# An antibody Fv against the molybdopterin synthase sulfur carrier subunit

The starting design is an antibody Fv set against the strands and neighbouring loops of the molybdopterin synthase sulfur carrier subunit from Piscirickettsiaceae. All structures and outcomes here are predicted rather than measured, and real binding may differ.

Target sequence: MSKVTVKLFASLMQYLPINSTKHHGFDYDITKNPTVGYLIDDLKLPRNVIHIVLLNGVYLDAETRDQKVLTDGDVLGFWPPVAGG

Starting design: VH: EVQLVQSGAEVKKPGASVKVSCKASGYTFTDYWMHWVRQAPGQGLEWIGGIYPRNGQTKYRQKFQGRVTMTADTSTSTVYMELSSLRSEDTAVYYCARGLSDDDFFFPFYGMDVWGQGTLVTVSS VL: DVQVTQSPSSLSASVGDRVTITCRSSQSISIGGLFNTLSWYLHKPGKAPQLLIYEGSKRASGVPDRFSGSGSGTDFTLTISSLQPEDFATYYCMQNYNFSPTFGQGTKVEIK

A model of the two together, with the target as the first chain:
Amino acid sequence: MSKVTVKLFASLMQYLPINSTKHHGFDYDITKNPTVGYLIDDLKLPRNVIHIVLLNGVYLDAETRDQKVLTDGDVLGFWPPVAGG
Amino acid sequence: EVQLVQSGAEVKKPGASVKVSCKASGYTFTDYWMHWVRQAPGQGLEWIGGIYPRNGQTKYRQKFQGRVTMTADTSTSTVYMELSSLRSEDTAVYYCARGLSDDDFFFPFYGMDVWGQGTLVTVSS
Amino acid sequence: DVQVTQSPSSLSASVGDRVTITCRSSQSISIGGLFNTLSWYLHKPGKAPQLLIYEGSKRASGVPDRFSGSGSGTDFTLTISSLQPEDFATYYCMQNYNFSPTFGQGTKVEIK
């Protein structure tokens, strides 16, 4: 069973699943080898709000992030524009 | 207490390989990148690469690509760095260092907060 | 790779002096204009490096208040407000933008 841990911060936390048991996060099934772009669209995350995306702690540029392929055990975090911490 | 304990000093001939270990304790091994940094005599610090133990993802400095391999054994909480085709310029103290992160968060841009004691690798003919 | 350059390469100071060291990157190293990817380390011969400052200005756990970091984007400063005998060391900045860390060349601080 392949999965990615997805973490949503600040105003993006409103898109966490109702049954989420993790602080900031939940597991996303990746049995189809999705890209980051596919995941954003599947979760209906507002692209105009997504500012910073980290894959396993590595920043993904807006121009190239959509094409990154997700693999089992990845941790993917999303932040909106925030003034600090 | 978070600790990184490295294997002992090595003496190698040019052309050989060396494998240095770094055993982690006191934290969730799979949640943090592990970096390798070296210092040659009279020189500054130089990043070699890193590994993310959760899935084995690696990234290497370009100049080491093809000569370095990093692996992680999650059952023993140990990372390994192997450097092949050794030259005299590879004589250095080699450090492992944990990427800084908060409780729920891993930003490599937070630096490297816990360092191993260092392993001297000497390459001489 | 992004390069960082420290200034000065070395300095001599007395106990109690205020010391400043600068680190300049070849391009901005702030992710999203919000997170500076710059850290500062203290390194003494025969010992492991010690993290002092991360994210440009945040003091690592256990680091004395006399150490402070400032700056953003391309220009960063480490300040030691009152130099102590144990602060004799070489100091390095490190940038980590795009997960490709590079260290400055180092600043050796010698106590007169």

Numbering is sequential along each chain. Binder residues are marked VH or VL, and unmarked residues belong to the target.

VH Trp33, VH Tyr52 and VH Gln57 gather around Asn56, while CDR-H3 lies against Leu54, Gly57 and Trp79. CDR-L1 meets His51, Ile52 and Tyr59, and CDR-L3 reaches Val58. Each step mutates the best design so far, the incumbent, and is compared with it.

## CDR-H3 and the light-chain loops

Step 1 is VH D104Y/F105M. VH Asp104 grazes His23 and His24, and VH Phe105 rests on Trp79. Predicted engagement with the target remains about steady, so the starting design stays. The pose shifts: the methionine meets Val75, the tyrosine finds no stable partner, and some contacts with Asn56 give way to others at Phe9, Val58 and Tyr59. Gains and losses may cancel.

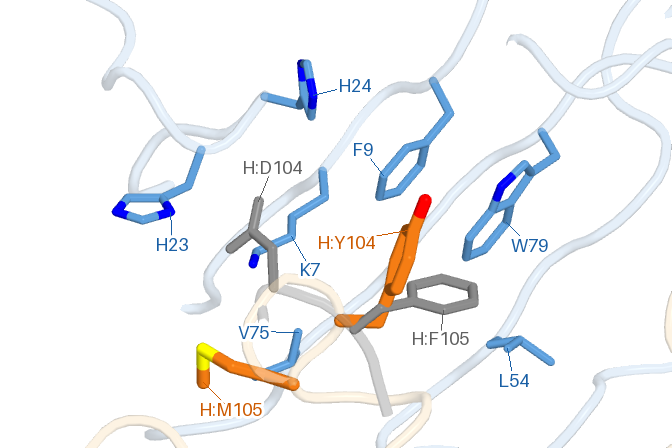
VH D104Y/F105M with target His23, His24, Val75 and Trp79, showing old side chains in gray, new ones in orange and target residues in blue. Throughout, dashed lines are the polar contacts of just the one model drawn; a bond that most other predictions lack is treated as absent in the text.

Step 2 is VH P108T/VL I31K. The proline sits against Gly57, and the isoleucine against Ile52 and Tyr59. The model predicts impaired binding, and the pair is dropped. No reliable pose emerges. A charge on that hydrophobic patch could be costly, as could a looser CDR-H3.

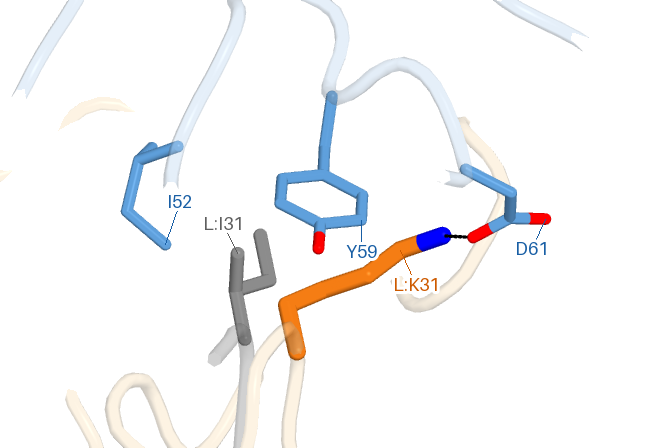
VL I31K with target Ile52, Tyr59 and Asp61.

Step 3, VH D104S/VL G32D, replaces the aspartate beside His23 and His24 and a glycine whose backbone hydrogen-bonds to His51. With these in place, the Fv is expected to bind worse. Its placement is uncertain, so contacts cannot explain the loss.

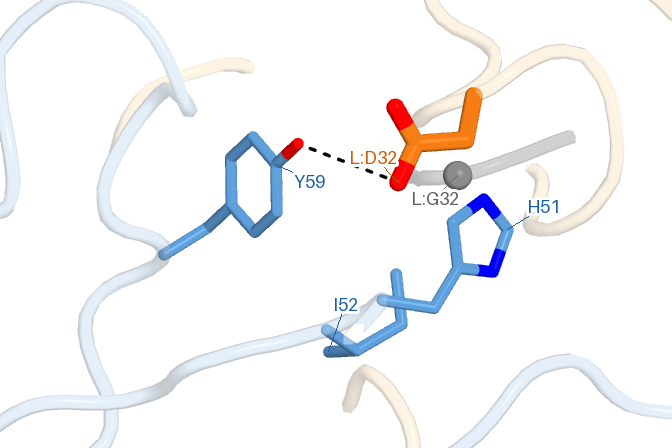
VL G32D with target His51, Ile52 and Tyr59.

Step 4 is VH F105D/VL L34I. The phenylalanine lies on Trp79, while the leucine only brushes His51, Ile52 and Val82. Modelled engagement holds roughly level, and the incumbent stays. In a shifted pose, the aspartate skims Phe9 and His24, the isoleucine settles on Val82, and VH Tyr110 hydrogen-bonds to the Gly57 backbone. These contacts may offset the lost ring.

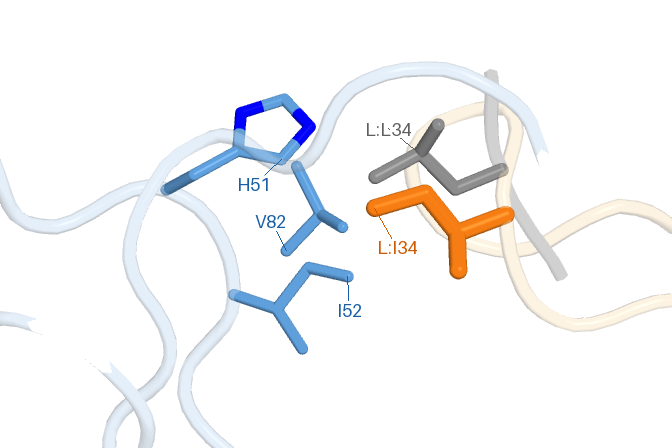
VL L34I with target His51, Ile52 and Val82.

Step 5, VH P108I/VL L34I, changes the same leucine along with the proline on Gly57. Computed binding is essentially unaltered, and neither mutation is kept. VH Ile108 reaches Leu54 and VL Ile34 again meets Val82, so both sites seem to tolerate a branched hydrophobic side chain.

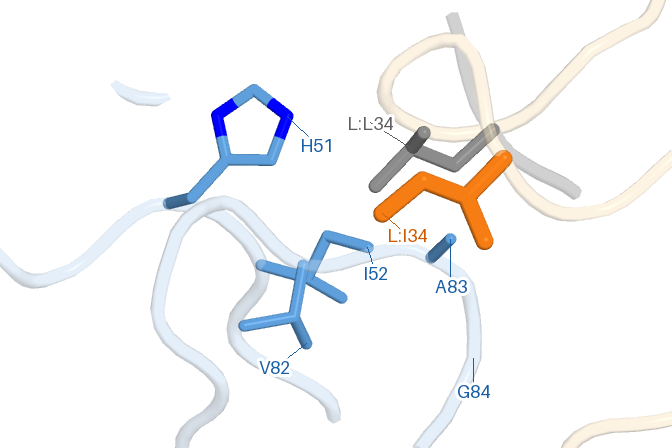
VL L34I with target Ile52, Val82, Ala83 and Gly84.

Step 6 is VH F109V/VL G32N. The phenylalanine lightly touches Leu54, and the glycine makes its backbone bond to His51. The variant is predicted to bind about the same and is set aside. The valine has no lasting contact, while the asparagine leans on His51, perhaps compensating for the hydrogen bond.

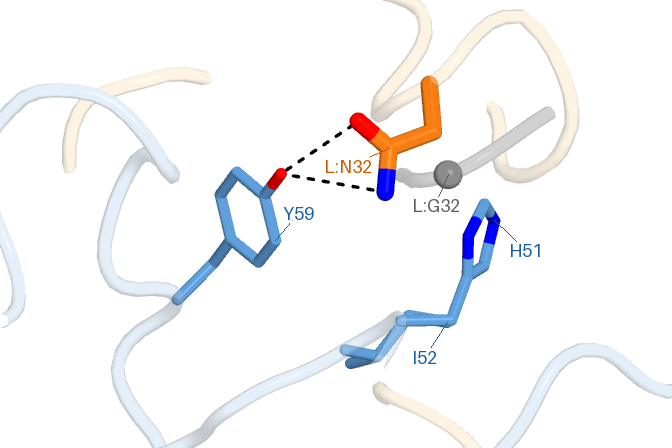
VL G32N with target His51, Ile52 and Tyr59.

Step 7 is VL L34I/F99M. The leucine sits loosely by His51, Ile52 and Val82, and the phenylalanine rests on Val58. Predicted engagement intensifies, and this variant becomes the incumbent. VL Ile34 contacts Ile52 and Val82, VL Met99 spans Gly57 and Val58, and VH Tyr110 bonds to the Gly57 backbone. Flexible methionine may follow this loop better than a rigid ring. The neutral results with VL L34I in steps 4 and 5 support that reading, though neither mutation is tested alone.

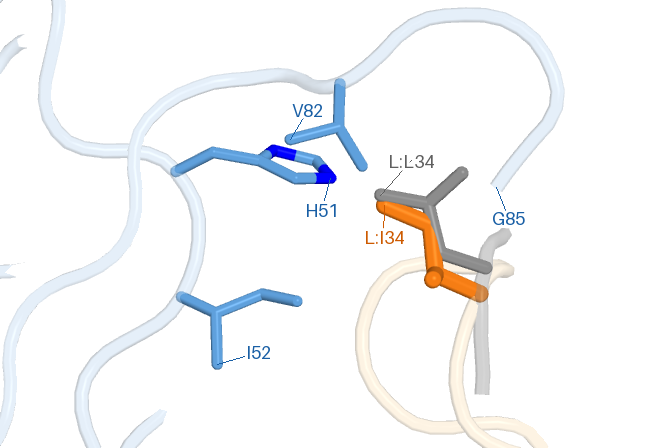
VL L34I with target His51, Ile52, Val82 and Gly85.

## Around the target's Asn56 loop

Step 8 is VH Y52T/VL Y97N. The VH tyrosine lies against Asn56, and the VL tyrosine grazes Tyr59. The model finds binding little changed, so the incumbent stays. Neither new side chain holds a contact, but VH Arg54 and VH Asn55 gain hydrogen bonds to the backbones of Gly73 and Asp72, respectively, which may make up the difference.

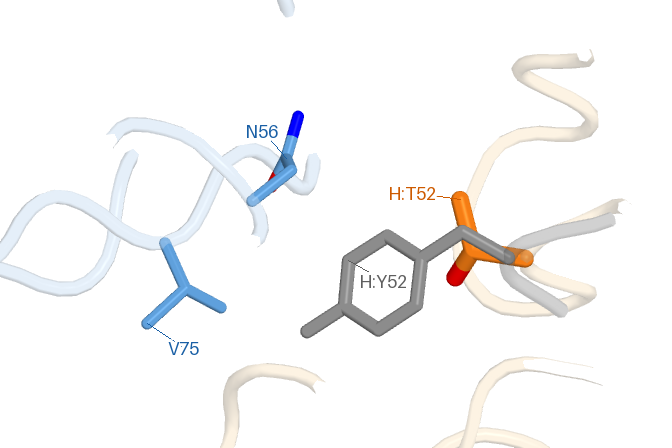
VH Y52T with target Asn56 and Val75.

Step 9 is VH F106P/VL G56A. In the incumbent, the phenylalanine contacts Lys7 and Val75, while the CDR-L2 glycine has no regular target partner. The Fv is expected to bind better, and both mutations are carried forward. VH Pro106 sits on Asn56, and the alanine still makes no stable contact. VH Arg54 bonds to the Gly73 backbone, the VH Asp103 backbone bonds to Lys7, and VH Lys59 meets Val58, although the VH Tyr110 bond is lost. Proline restricts the backbone and may hold CDR-H3 in a shape that suits this surface.

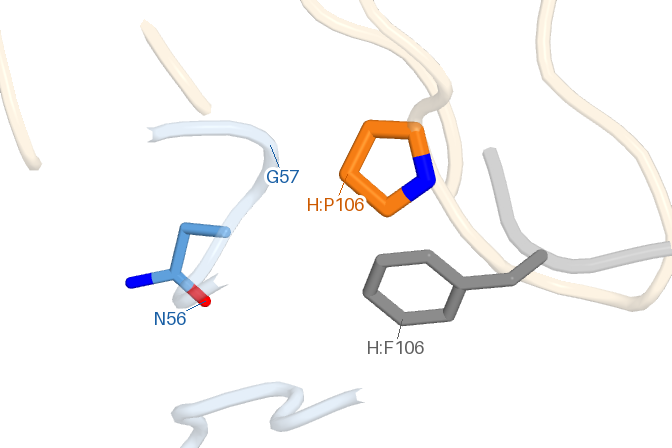
VH F106P with target Asn56 and Gly57, the old binder overlaid on the new pose.

Step 10, VH P106E/VL Y97S, replaces that proline on Asn56 and the tyrosine skimming Tyr59. Modelled engagement fades. The glutamate's backbone bonds to Trp79, and the serine finds no partner. VH Asp102 gains contacts with Lys7 and Val75, but VH Phe105 leaves Lys7 and the VH Arg54 bond to Gly73 disappears. This suggests a less favorable arrangement of CDR-H3.

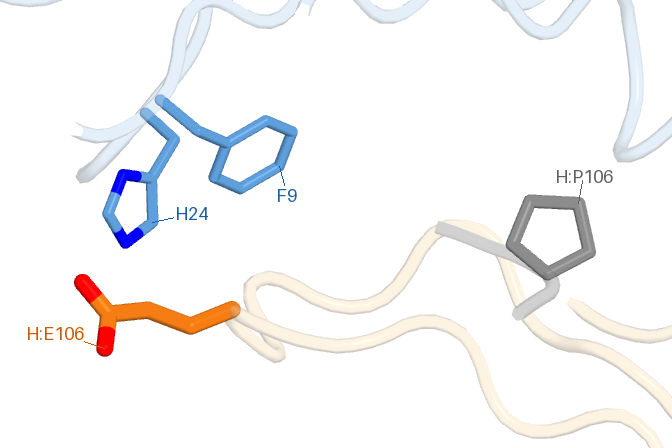
VH P106E with target Phe9 and His24, the old binder overlaid on the new pose.

## The hydrophobic surface at Ile52, Leu54 and Trp79

Step 11 is VL I34W/M99F. The isoleucine currently touches Ile52, and the methionine Gly57. The prediction is weaker binding. Yet the tryptophan spreads over Ala10, Ile52, Trp79, Pro80 and Val82 and bonds to the Pro80 backbone, while the phenylalanine meets Val58. Elsewhere, VH Lys59 loses Val58 and VH Pro108 loses Leu54. Extra bulk on VL may disturb the seating of VH, so rich local contacts need not improve the whole interface.

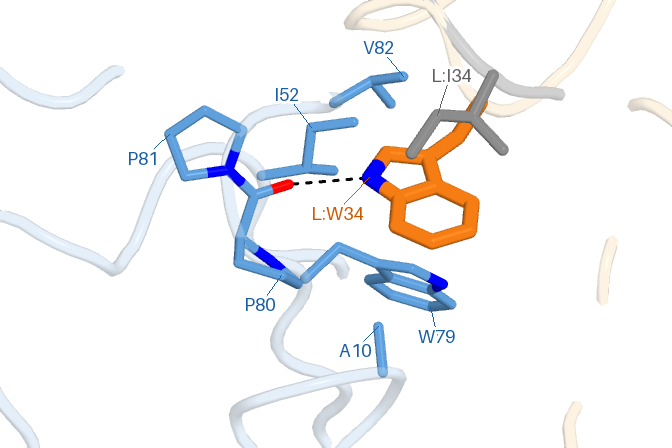
VL I34W with target Ala10, Ile52, Trp79, Pro80 and Val82, the old binder overlaid on the new pose.

Step 12 is VH F107L/VL I31F. The phenylalanine lies on Phe9 and Trp79, and the isoleucine on Ile52, Leu54 and Tyr59. With this pair, the Fv is predicted to bind worse. VH Leu107 keeps only Trp79, while VL Phe31 reaches nothing new. VH Arg54 also loses a hydrogen bond to Thr5, and VH Lys59 leaves Val58, so the cost may lie partly away from the mutations.

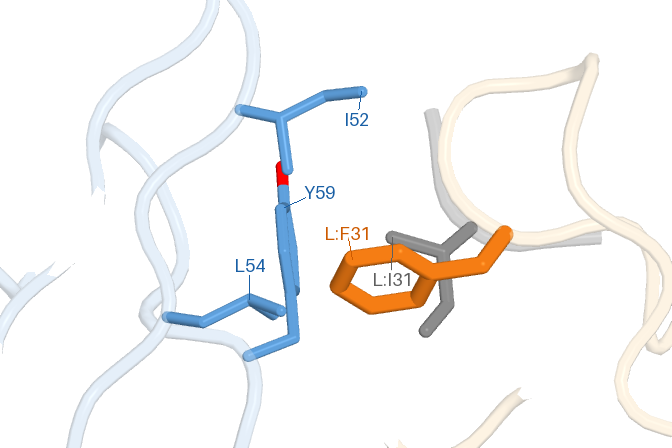
VL I31F with target Ile52, Leu54 and Tyr59.

Step 13, VH P106G/VL M99F, changes the proline on Asn56 and the methionine on Gly57. Computed engagement fades sharply. The pose moves, the glycine holds no contact, and the phenylalanine lies on Val58. VH Arg54 loses its bonds to Thr5 and Gly73. Glycine may leave CDR-H3 too flexible, though the VL ring could share the blame.

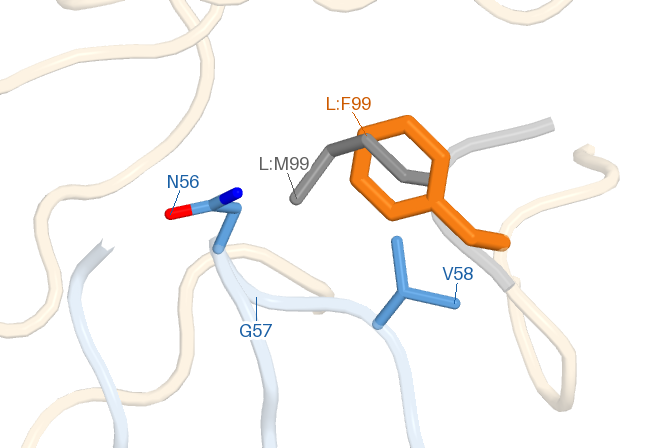
VL M99F with target Asn56, Gly57 and Val58.

Step 14 is VH P106T/P108H. The first proline touches Asn56, and the second Leu54 and Gly57. The model predicts greatly impaired binding. Neither replacement keeps a stable contact. VH Phe107 gains Leu54 and Val75, but the VH Arg54 bond to Thr5 and the VH Phe105 contact with Lys7 are lost. The prolines plausibly supply both loop shape and compact packing.

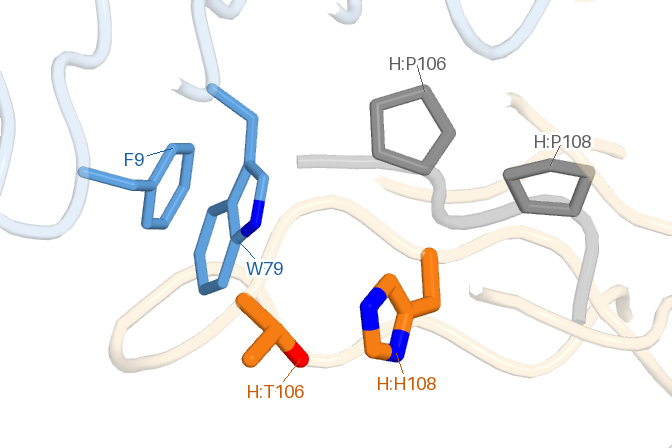
VH P106T/P108H with target Phe9 and Trp79, the old binder overlaid on the new pose.

Step 15 is VH F105P/VL G32A. The phenylalanine now nestles among Lys7, Leu54, Val75, Leu76, Gly77 and Trp79, and the glycine's backbone bonds to His51. The variant is expected to bind far worse, and no dependable pose is found. Losing so embedded a ring may matter more than in steps 1 and 4, when it rested only on Trp79. Backbone strain from either new residue is also possible.

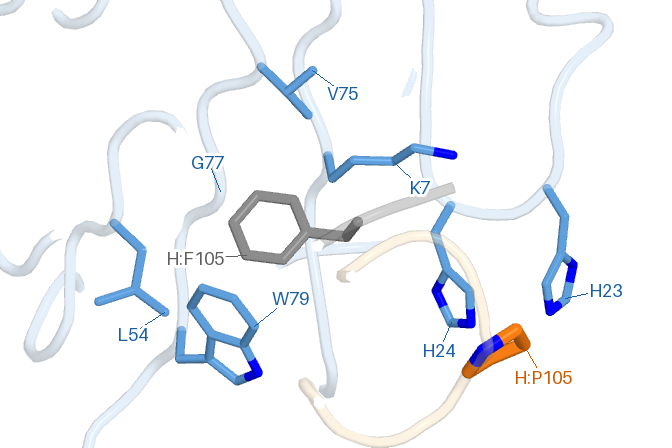
VH F105P with target Lys7, Leu54, Val75, Gly77 and Trp79, the variant overlaid on the earlier design's pose.

## The flanks at Phe9, Tyr59 and Thr5

Step 16 is VH F107R/VL I31L. The phenylalanine contacts Phe9 and Trp79, and the isoleucine Ile52, Leu54 and Tyr59. Predicted engagement strengthens, making this the incumbent. The arginine only brushes Phe9 and Trp79, and the leucine keeps only Tyr59, so their own contacts do not explain the gain. Neighbouring residues may fit better: VH Asp103 reaches Phe9, VH Phe105 adds Gly57, and VH Phe109 takes over Leu54 from VH Pro108.

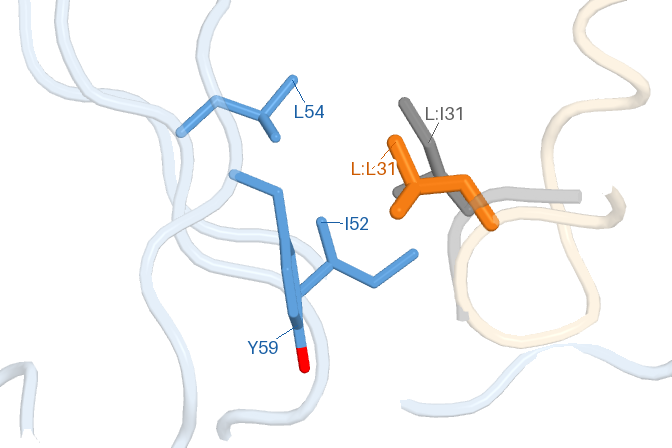
VL I31L with target Ile52, Leu54 and Tyr59.

Step 17 is VH R54S/VL F35V. The arginine bonds to Thr5 and the Gly73 backbone and lies on Val75, though near the like-charged Lys22. The phenylalanine covers Ile52 and Trp79. Modelled binding is much weaker. The serine just reaches Gly73, and the valine just reaches Ile52. Both seem too short to do their predecessors' work, whatever is gained by removing the charge repulsion.

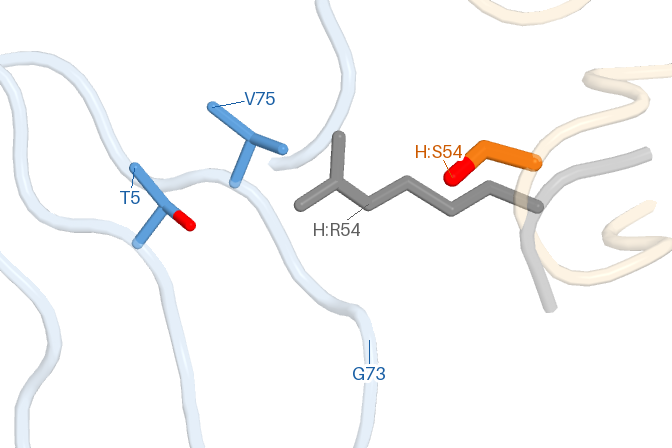
VH R54S with target Thr5, Gly73 and Val75.

Step 18, VH R107W/VL M99F, replaces the arginine grazing Phe9 and Trp79 and the methionine now on Val58. With both in place, the Fv is predicted to bind far worse. The tryptophan presses against Phe9 and Trp79, and the phenylalanine against Gly57 and Val58. However, VH Asp103 loses Phe9 and VH Phe105 loses Gly57, suggesting that the new rings displace useful neighbours.

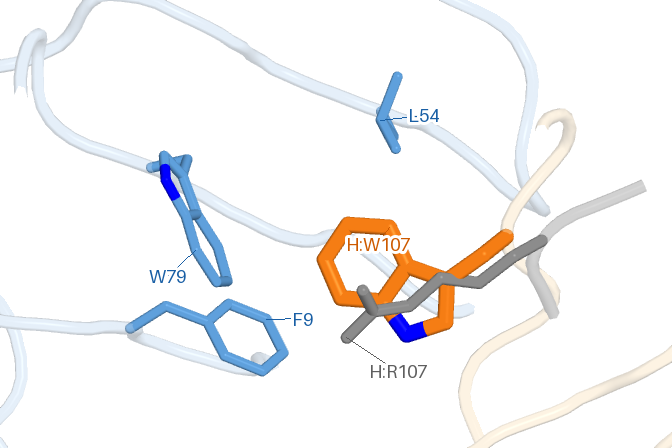
VH R107W with target Phe9, Leu54 and Trp79.

## The interface as a whole

The best design comes from step 16 and carries VH F106P/F107R and VL I31L/L34I/G56A/F99M. Its predicted binding is far better than that of the starting design, with moderate confidence in the modelled interface.

Final design: VH: EVQLVQSGAEVKKPGASVKVSCKASGYTFTDYWMHWVRQAPGQGLEWIGGIYPRNGQTKYRQKFQGRVTMTADTSTSTVYMELSSLRSEDTAVYYCARGLSDDDFPRPFYGMDVWGQGTLVTVSS VL: DVQVTQSPSSLSASVGDRVTITCRSSQSISLGGIFNTLSWYLHKPGKAPQLLIYEASKRASGVPDRFSGSGSGTDFTLTISSLQPEDFATYYCMQNYNMSPTFGQGTKVEIK

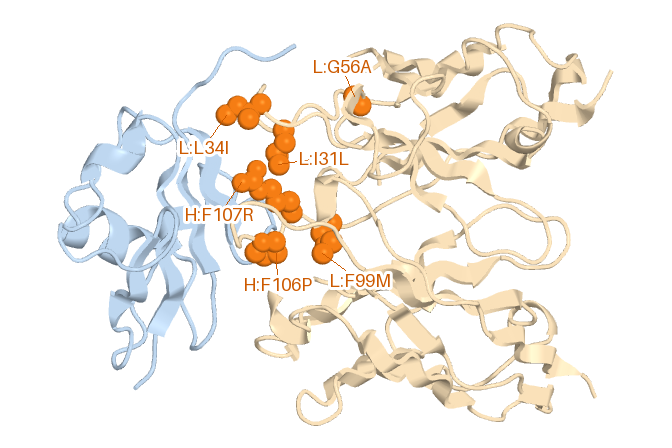
The final complex, with the target in pale blue, the binder in pale orange and side chains that differ from the start as orange spheres.

Because every step pairs two mutations, preferences at single positions remain inferences. The predictions favor an aromatic VH Phe105 on the strand surface around Leu54, Val75 and Trp79, supported by VH Phe109 and by prolines at VH 106 and VH 108 against Asn56 and Gly57. Hydrogen bonds surround this centre: VH Trp33 and VH Gln57 to Asn56, VH Asn55 to Asp74, VH Asp103 to His23, and the long VH Arg54 to Thr5 and Gly73.

On the light chain, they favor aliphatic side chains at VL 31 and VL 34, facing Tyr59 and the Ile52 and Val82 patch respectively. They also favor an aromatic VL Phe35 over Ile52 and Trp79, a flexible VL Met99 on Val58, and VL Gly32 at His51, where asparagine appears tolerated.

The predictions disfavor designs with charges at VL 31 or VL 32, a replacement for VH Pro106, or shortened side chains at VH 54 and VL 35. They also disfavor large rings at VH 107, VL 31, VL 34 and VL 99, where close local packing tends to come with losses elsewhere in the interface.